# Designing a minibinder against VapC, mutation by mutation

The starting design is a 65-residue minibinder that lays two helices against the ribonuclease VapC from Brevundimonas. Every structure and binding outcome described here comes from computational prediction, not from experiment.

Target sequence: MIVIDASIMLAWLLPDEDSEAAEPVIVLARTAGAVAPAVFPLEVANAMRTNILRRRIDNAYRDKAISQFERVGVARDLEAFEPEVLAETIRLSDLHGLTIYDAAYLELARRIDCPIGSFDTDLRKAAQAENVPVYPQ

Starting design: SPRRREIAELSQELKAVDGQIYRRRRSPDAGSRESRAFLAEAKARQHRLITRILAAVPALRREEQ

Along the binder's first helix, I7, S11, L14 and K15 rest against target residues T31 and A32, with S11 and K15 making hydrogen bonds to T31. Binder D18 hydrogen bonds to the backbone of target M1. Further along, binder I21 leans on target D113, while binder R25 forms a salt bridge with that aspartate and a hydrogen bond to the backbone of target R111.

The second helix also meets target D113, through a salt bridge from K43 and a hydrogen bond from Q46 to its backbone. Binder H47 hydrogen bonds to target Y135. Binder I50, I53, L54 and V57 then cover a largely nonpolar patch made of target P24, V25, V27, L28, P115 and Y135, and binder R61 ends the row with a salt bridge to target E23.

Each variant below mutates the current lead, meaning the best design so far, and is compared with it. The starting design is the first lead.

1. R25K + Q46Y is expected to be a much weaker binder than the starting design. The prediction no longer places it reliably on the target, so there are no new contacts to read. Both original side chains engaged target D113. Lysine keeps the charge of R25 but has less reach and fewer hydrogen-bond donors, and tyrosine puts a bulky ring where Q46 met the target backbone. Either could be responsible, and neither is kept.

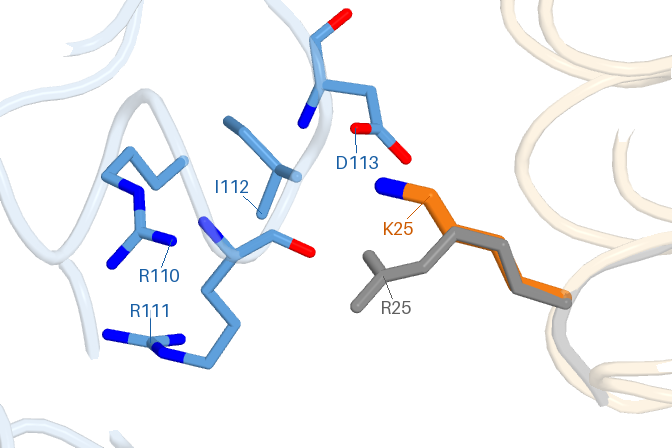
R25K near target R110, R111, I112 and D113, with the variant overlaid on the earlier design's pose; the old side chain is gray, the new one orange and the target's residues blue. These views use one predicted model apiece and draw its polar contacts as dashes; the text counts only contacts that most of the models share.

2. With R33P, predicted binding is about the same. Position 33 lies in the binder's second helix and has no lasting contact with the target as either arginine or proline. Proline often disrupts helices, but this site appears to tolerate it. The starting design remains the lead.

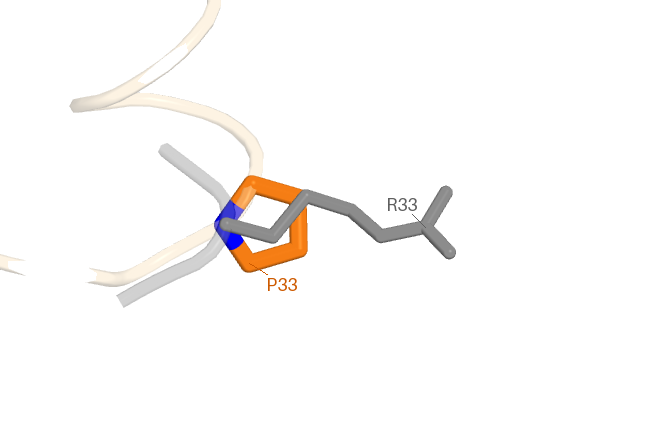
R33P, with no target residue near enough to draw.

3. L14V is expected to be a stronger binder. Valine sits against target A32 just as leucine did, so the first helix keeps a nonpolar contact with a shorter side chain. Elsewhere, binder P58 comes to rest on target P24, and binder Q46 loses its hydrogen bond to the backbone of target D113. The smaller residue may let the helices settle a little differently, though the contacts offer no clear explanation for the gain. L14V is carried forward as the current lead.

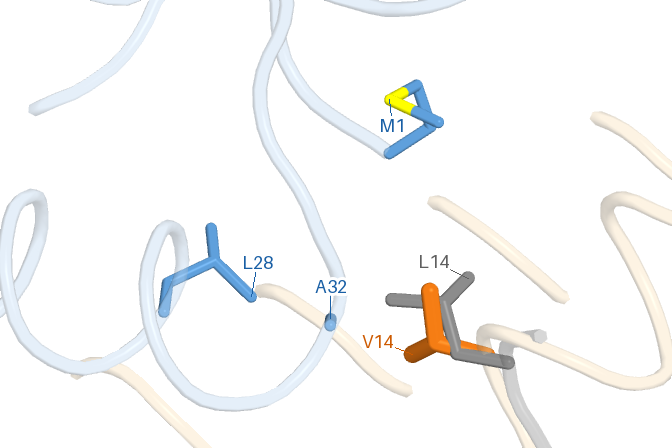
L14V beside target M1, L28 and A32.

4. E41A leaves the expected binding essentially unchanged. Neither glutamate nor alanine at this second-helix position holds a contact with the target. Binder R25 shows its hydrogen bond to the backbone of target R111 again, which the current lead lacks, but this brings no evident benefit. The mutation is not kept.

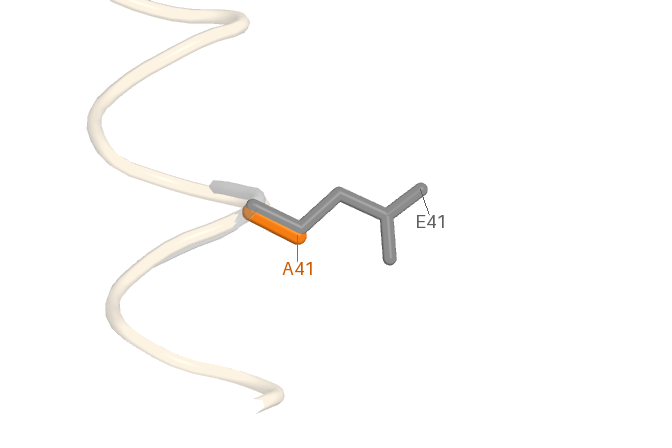
E41A, with no target residue within the close-up.

5. R61Y gives what is expected to be a far weaker binder. At the end of the second helix, arginine lay against target E23 and paired with its negative charge. Tyrosine still touches that glutamate and hydrogen bonds to it, but a neutral ring cannot form a salt bridge. The likely lesson is that this edge of the site favors a positive charge over a hydrogen bond alone. The bond from binder R25 to target R111 appears here too, without rescuing the variant, and R61 stays.

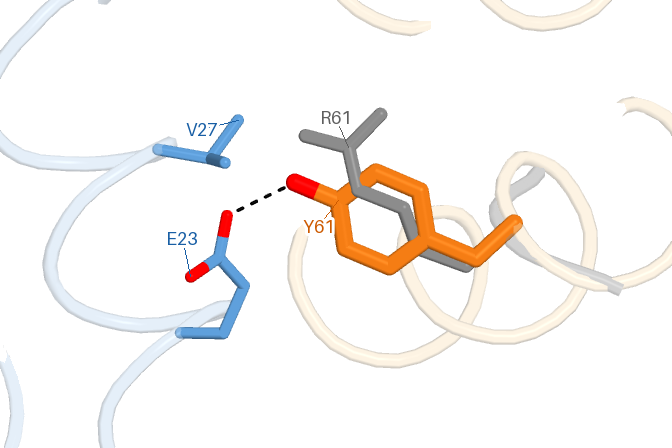
R61Y next to target E23 and V27.

6. K43R is predicted to bind about as well as the current lead. Arginine takes over both of lysine's roles, lying against target D113 and forming a salt bridge with it. Meanwhile binder R25 trades its own salt bridge to D113 for the hydrogen bond to target R111, and binder I50 slips off target P115. Either positive side chain seems to serve at position 43, and the lead keeps its lysine.

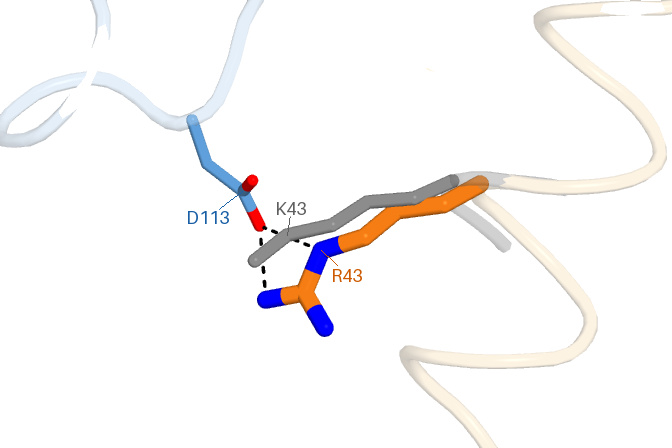
K43R alongside target D113.

7. For Q46E + L54Y, the expectation is a much weaker binder. Q46 only grazes target D113, C114 and P115 in the current lead, and the glutamate replacing it hydrogen bonds to the backbone of target M1. L54 sat among target P24, V25, L28 and Y135, whereas tyrosine gives up V25 and L28 and reaches toward target P136. The first helix also loosens around target T31 and A32, despite some new contacts there from binder I7 and S11. A ring too large for the leucine's place is a plausible cause, as is a negative charge near target D113. Both mutations are dropped.

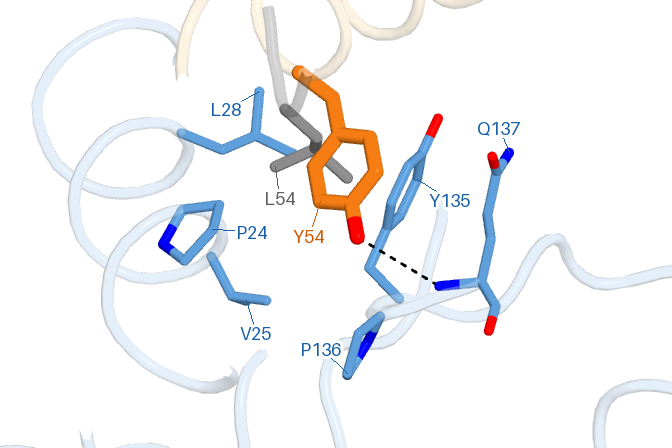
L54Y among target P24, V25, L28, Y135, P136 and Q137.

8. Q46N + I50V is expected to be a weaker binder. Each mutation shortens a second-helix side chain by one carbon. Asparagine loses even the light touch that glutamine had on the target's D113 to P115 loop. Valine still meets target L28 and Y135 but no longer reaches P115. Thinner coverage of this loop may account for the decline, though the K43R variant lost the same P115 contact at no apparent cost. The lead is unchanged.

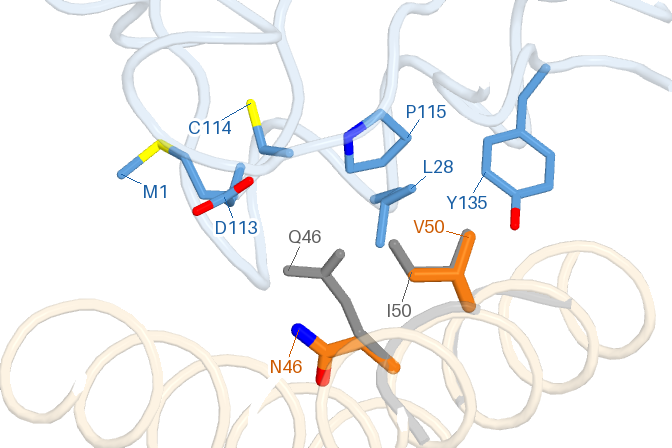
I50V and Q46N facing target M1, L28, D113, C114, P115 and Y135.

9. R25E is expected to be a far weaker binder, and no dependable bound arrangement emerges for it. In the current lead, this first-helix arginine lies against target D113 and forms a salt bridge with it. Glutamate would set one negative charge beside another. Since the K43R variant tolerated losing the R25 salt bridge, repulsion probably adds to the damage here. The arginine is retained.

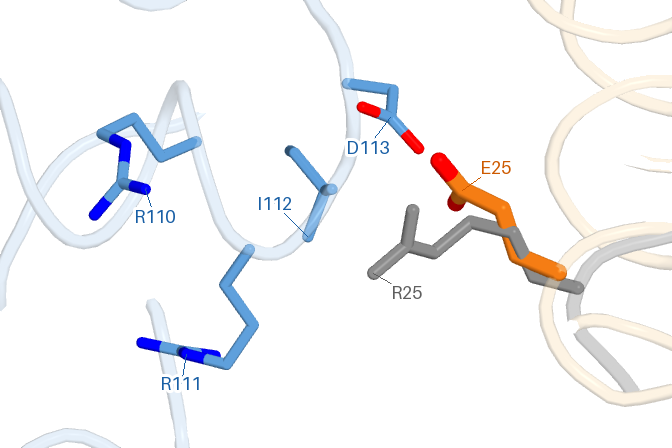
R25E near target R110, R111, I112 and D113, with the variant superimposed on the earlier design's pose.

10. V14N + R25N also comes out as a weaker binder in the prediction. Valine rested on target A32, but the polar asparagine only brushes A32 and L28. At position 25, a hydrogen bond to target D113 replaces arginine's salt bridge and close packing. Binder S11 also loses its contact with target A32, K15 its hydrogen bond to target T31, and I50 its contact with target P115. The variant gives up both a nonpolar contact and a charge pair, so the loss cannot be assigned to just one. It is set aside.

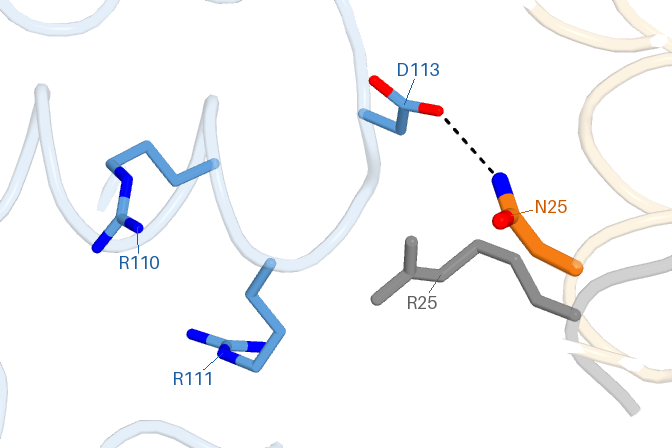
R25N with target R110, R111 and D113.

11. V14T + K43R is expected to be a much weaker binder. Threonine still sits against target A32, and R43 keeps the salt bridge to target D113, although it no longer packs against that residue. K43R alone made little difference to this same lead, which points to V14T or to its combination with R43. Threonine has nearly the shape of valine, with a hydroxyl in place of one methyl group. Tucking that polar group against an alanine may be costly even when the contact looks intact. Neither mutation is adopted.

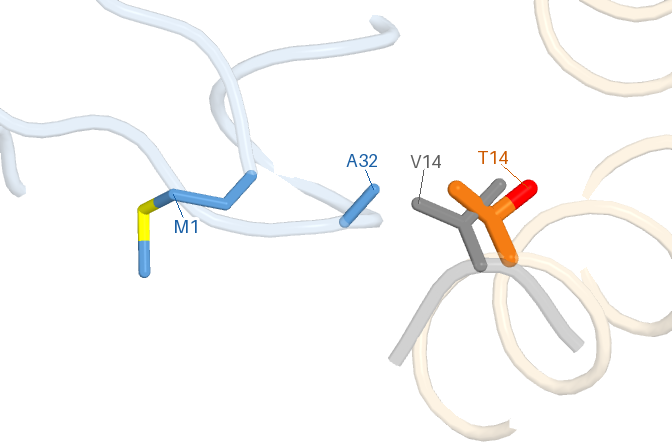
V14T beside target M1 and A32.

12. With L54I + V57A, the design is expected to be a weaker binder. Isoleucine touches the same target residues as leucine did, namely P24, V25, L28 and Y135, and alanine still meets target P24 and V27. Binder I7 even gains contacts with target V27 and T31, and Q46 recovers its hydrogen bond to the backbone of target D113. The contacts alone therefore do not explain the result. Perhaps the fit is looser, since isoleucine branches closer to the backbone and alanine covers less surface. L54 and V57 stay.

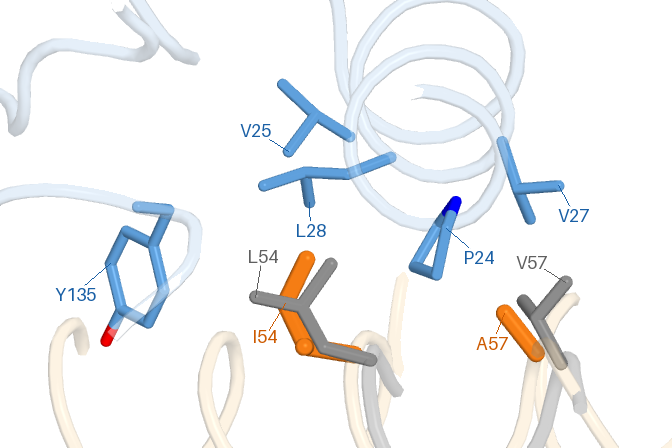
L54I and V57A over target P24, V25, V27, L28 and Y135.

13. H47N is expected to be a weaker binder as well. Histidine, in the second helix, lay against target Y135 and hydrogen bonded to it, in addition to a hydrogen bond involving the backbone. Asparagine keeps only the backbone interaction and touches target P133 instead, while binder P58 loses its contact with target P24. Histidine probably suits this spot because its ring offers the tyrosine both a flat surface and a polar partner. The current lead keeps H47.

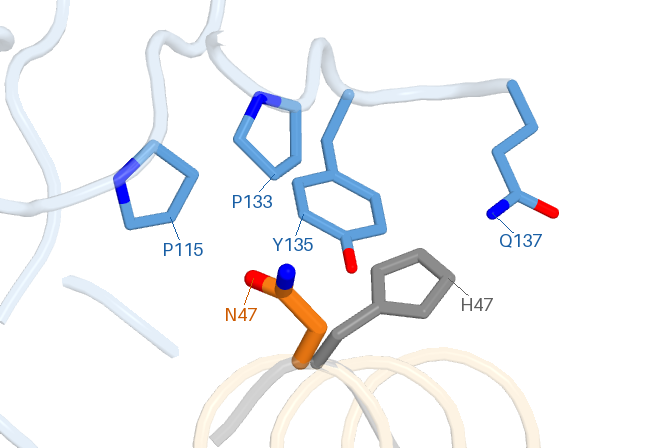
H47N near target P115, P133, Y135 and Q137.

14. The prediction for I21V + I53M is a far weaker binder. In the first helix, the shorter valine hardly reaches target D113, on which isoleucine rested. In the second, methionine keeps the contact with target L28 and extends to V27. Binder S11 loses target A32 and I50 loses target P115, while R25 regains its bond to target R111. Less cover around the D113 salt bridges could matter, and so could a long, flexible methionine altering how the helices sit. The two effects cannot be separated, and the pair is discarded.

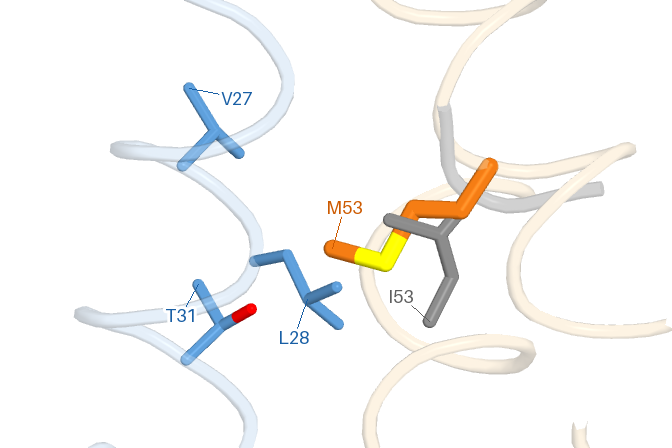
I53M against target V27, L28 and T31.

15. V57Q is expected to be a much weaker binder, with no convincing placement on the target. Valine, late in the second helix, sat on target P24 and V27. Those nonpolar side chains offer no hydrogen-bond partners for glutamine's amide, and the longer residue may also crowd them. Together with the earlier alanine variant, this suggests a preference for a nonpolar side chain of about valine's size. V57 is retained.

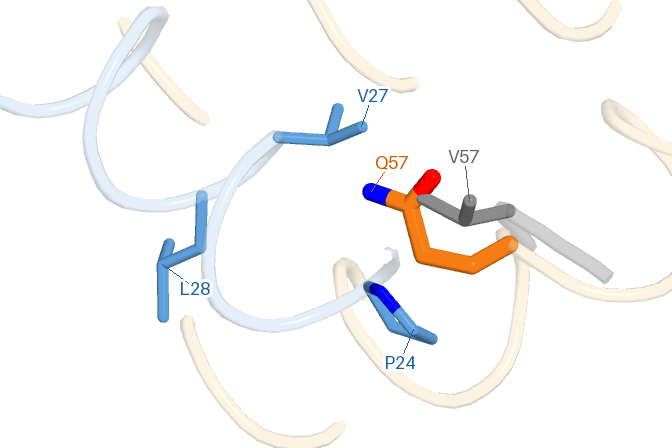
V57Q by target P24, V27 and L28.

16. Q46R + T51L is expected to be a stronger binder. Where glutamine only skimmed the target loop, arginine hydrogen bonds to the backbone of D113 and brings another positive charge near that aspartate. Where threonine scarcely met target Y135 and Q137, leucine packs against both. Binder R25 also bonds to target R111, and V57 gains contact with target E23, while I50 leaves target P115. Turning marginal second-helix contacts into firm ones is a plausible source of the gain, though neither mutation is tested alone. Both join L14V in the current lead.

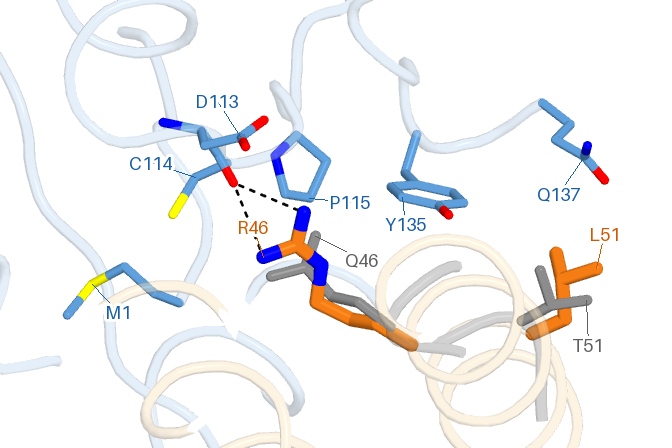
Q46R and T51L with target M1, D113, C114, P115, Y135 and Q137.

17. R33P, now made in the new lead, is expected to be neither a stronger nor a weaker binder. As before, neither arginine nor proline engages the target from this position. The mutation is not carried forward.

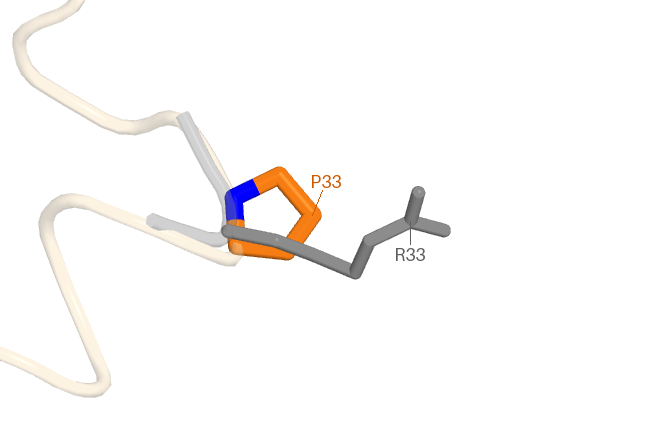
R33P, without any target residue close enough to show.

18. I21F + R61S yields what is expected to be a weaker binder. Phenylalanine rests on target D113 as isoleucine did. Serine hydrogen bonds to target E23 but gives up arginine's salt bridge and packing there. That echoes R61Y, so the missing charge is a reasonable suspect, although the larger ring at position 21 may contribute. The lead stays as it is.

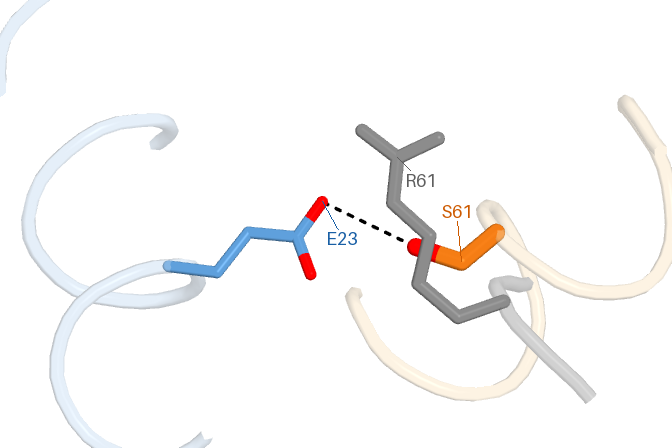
R61S beside target E23.

19. E41A on the current lead makes no appreciable difference to predicted binding. Position 41 again holds no contact with the target, so removing its negative charge seems to matter little. The glutamate remains.

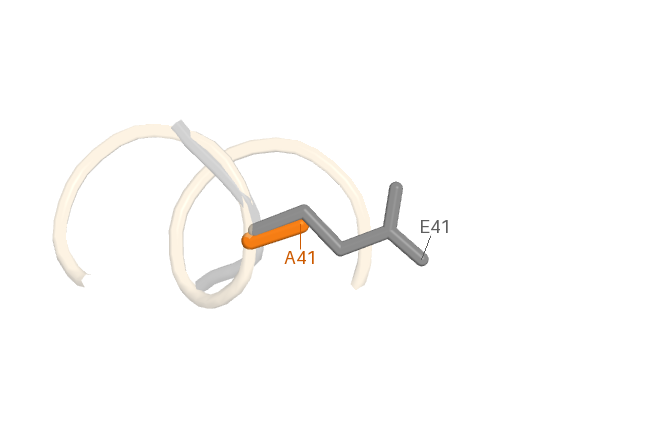
E41A, with no nearby target residue to display.

The best design overall is the lead from variant 16, carrying L14V + Q46R + T51L. It is expected to be a much stronger binder than the starting design, and its interface is predicted with confidence.

Final design: SPRRREIAELSQEVKAVDGQIYRRRRSPDAGSRESRAFLAEAKARRHRLILRILAAVPALRREEQ

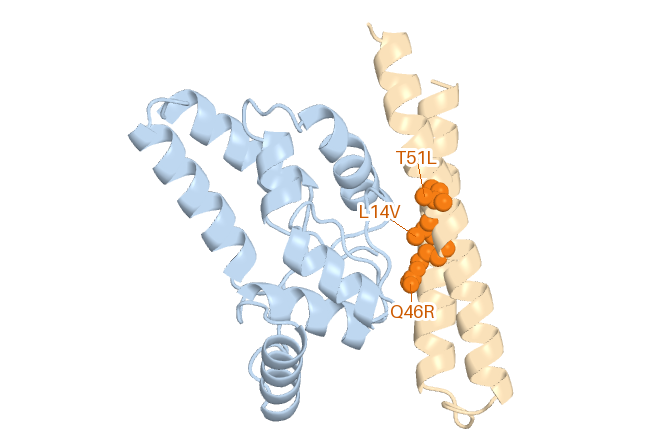
The final complex, with the target in pale blue, the binder in pale orange and the side chains that differ from the starting design as orange spheres.

What does this target want from a binder? The predictions favor a nonpolar center with positive charges at either end. Around target D113, they favor arginine at binder position 25, lysine or arginine at 43, and arginine at 46, the last supported only together with L51. At the other end, they favor arginine at 61 against target E23. An acid at 25 is strongly disfavored, and variants that replace either the R25 or the R61 salt bridge by mutating to a neutral hydrogen-bonding residue are predicted to bind more weakly.

Between those ends, the favored design covers target P24, V25, V27 and L28 with binder I50, I53, L54 and V57, and meets target Y135 with the ring of H47 and with L51. On the first helix, it has a compact, nonpolar valine at 14 against target A32 and keeps I21 beside target D113. S11, K15 and D18 complete that helix's contacts but are never varied.

The predictions argue against polar side chains at 14 and 57, and against trading the histidine at 47 for asparagine. They also discourage resizing or reshaping the residues at 21, 50, 53 and 54, though that evidence comes only from paired mutations. Positions 33 and 41, away from the target, show little to gain.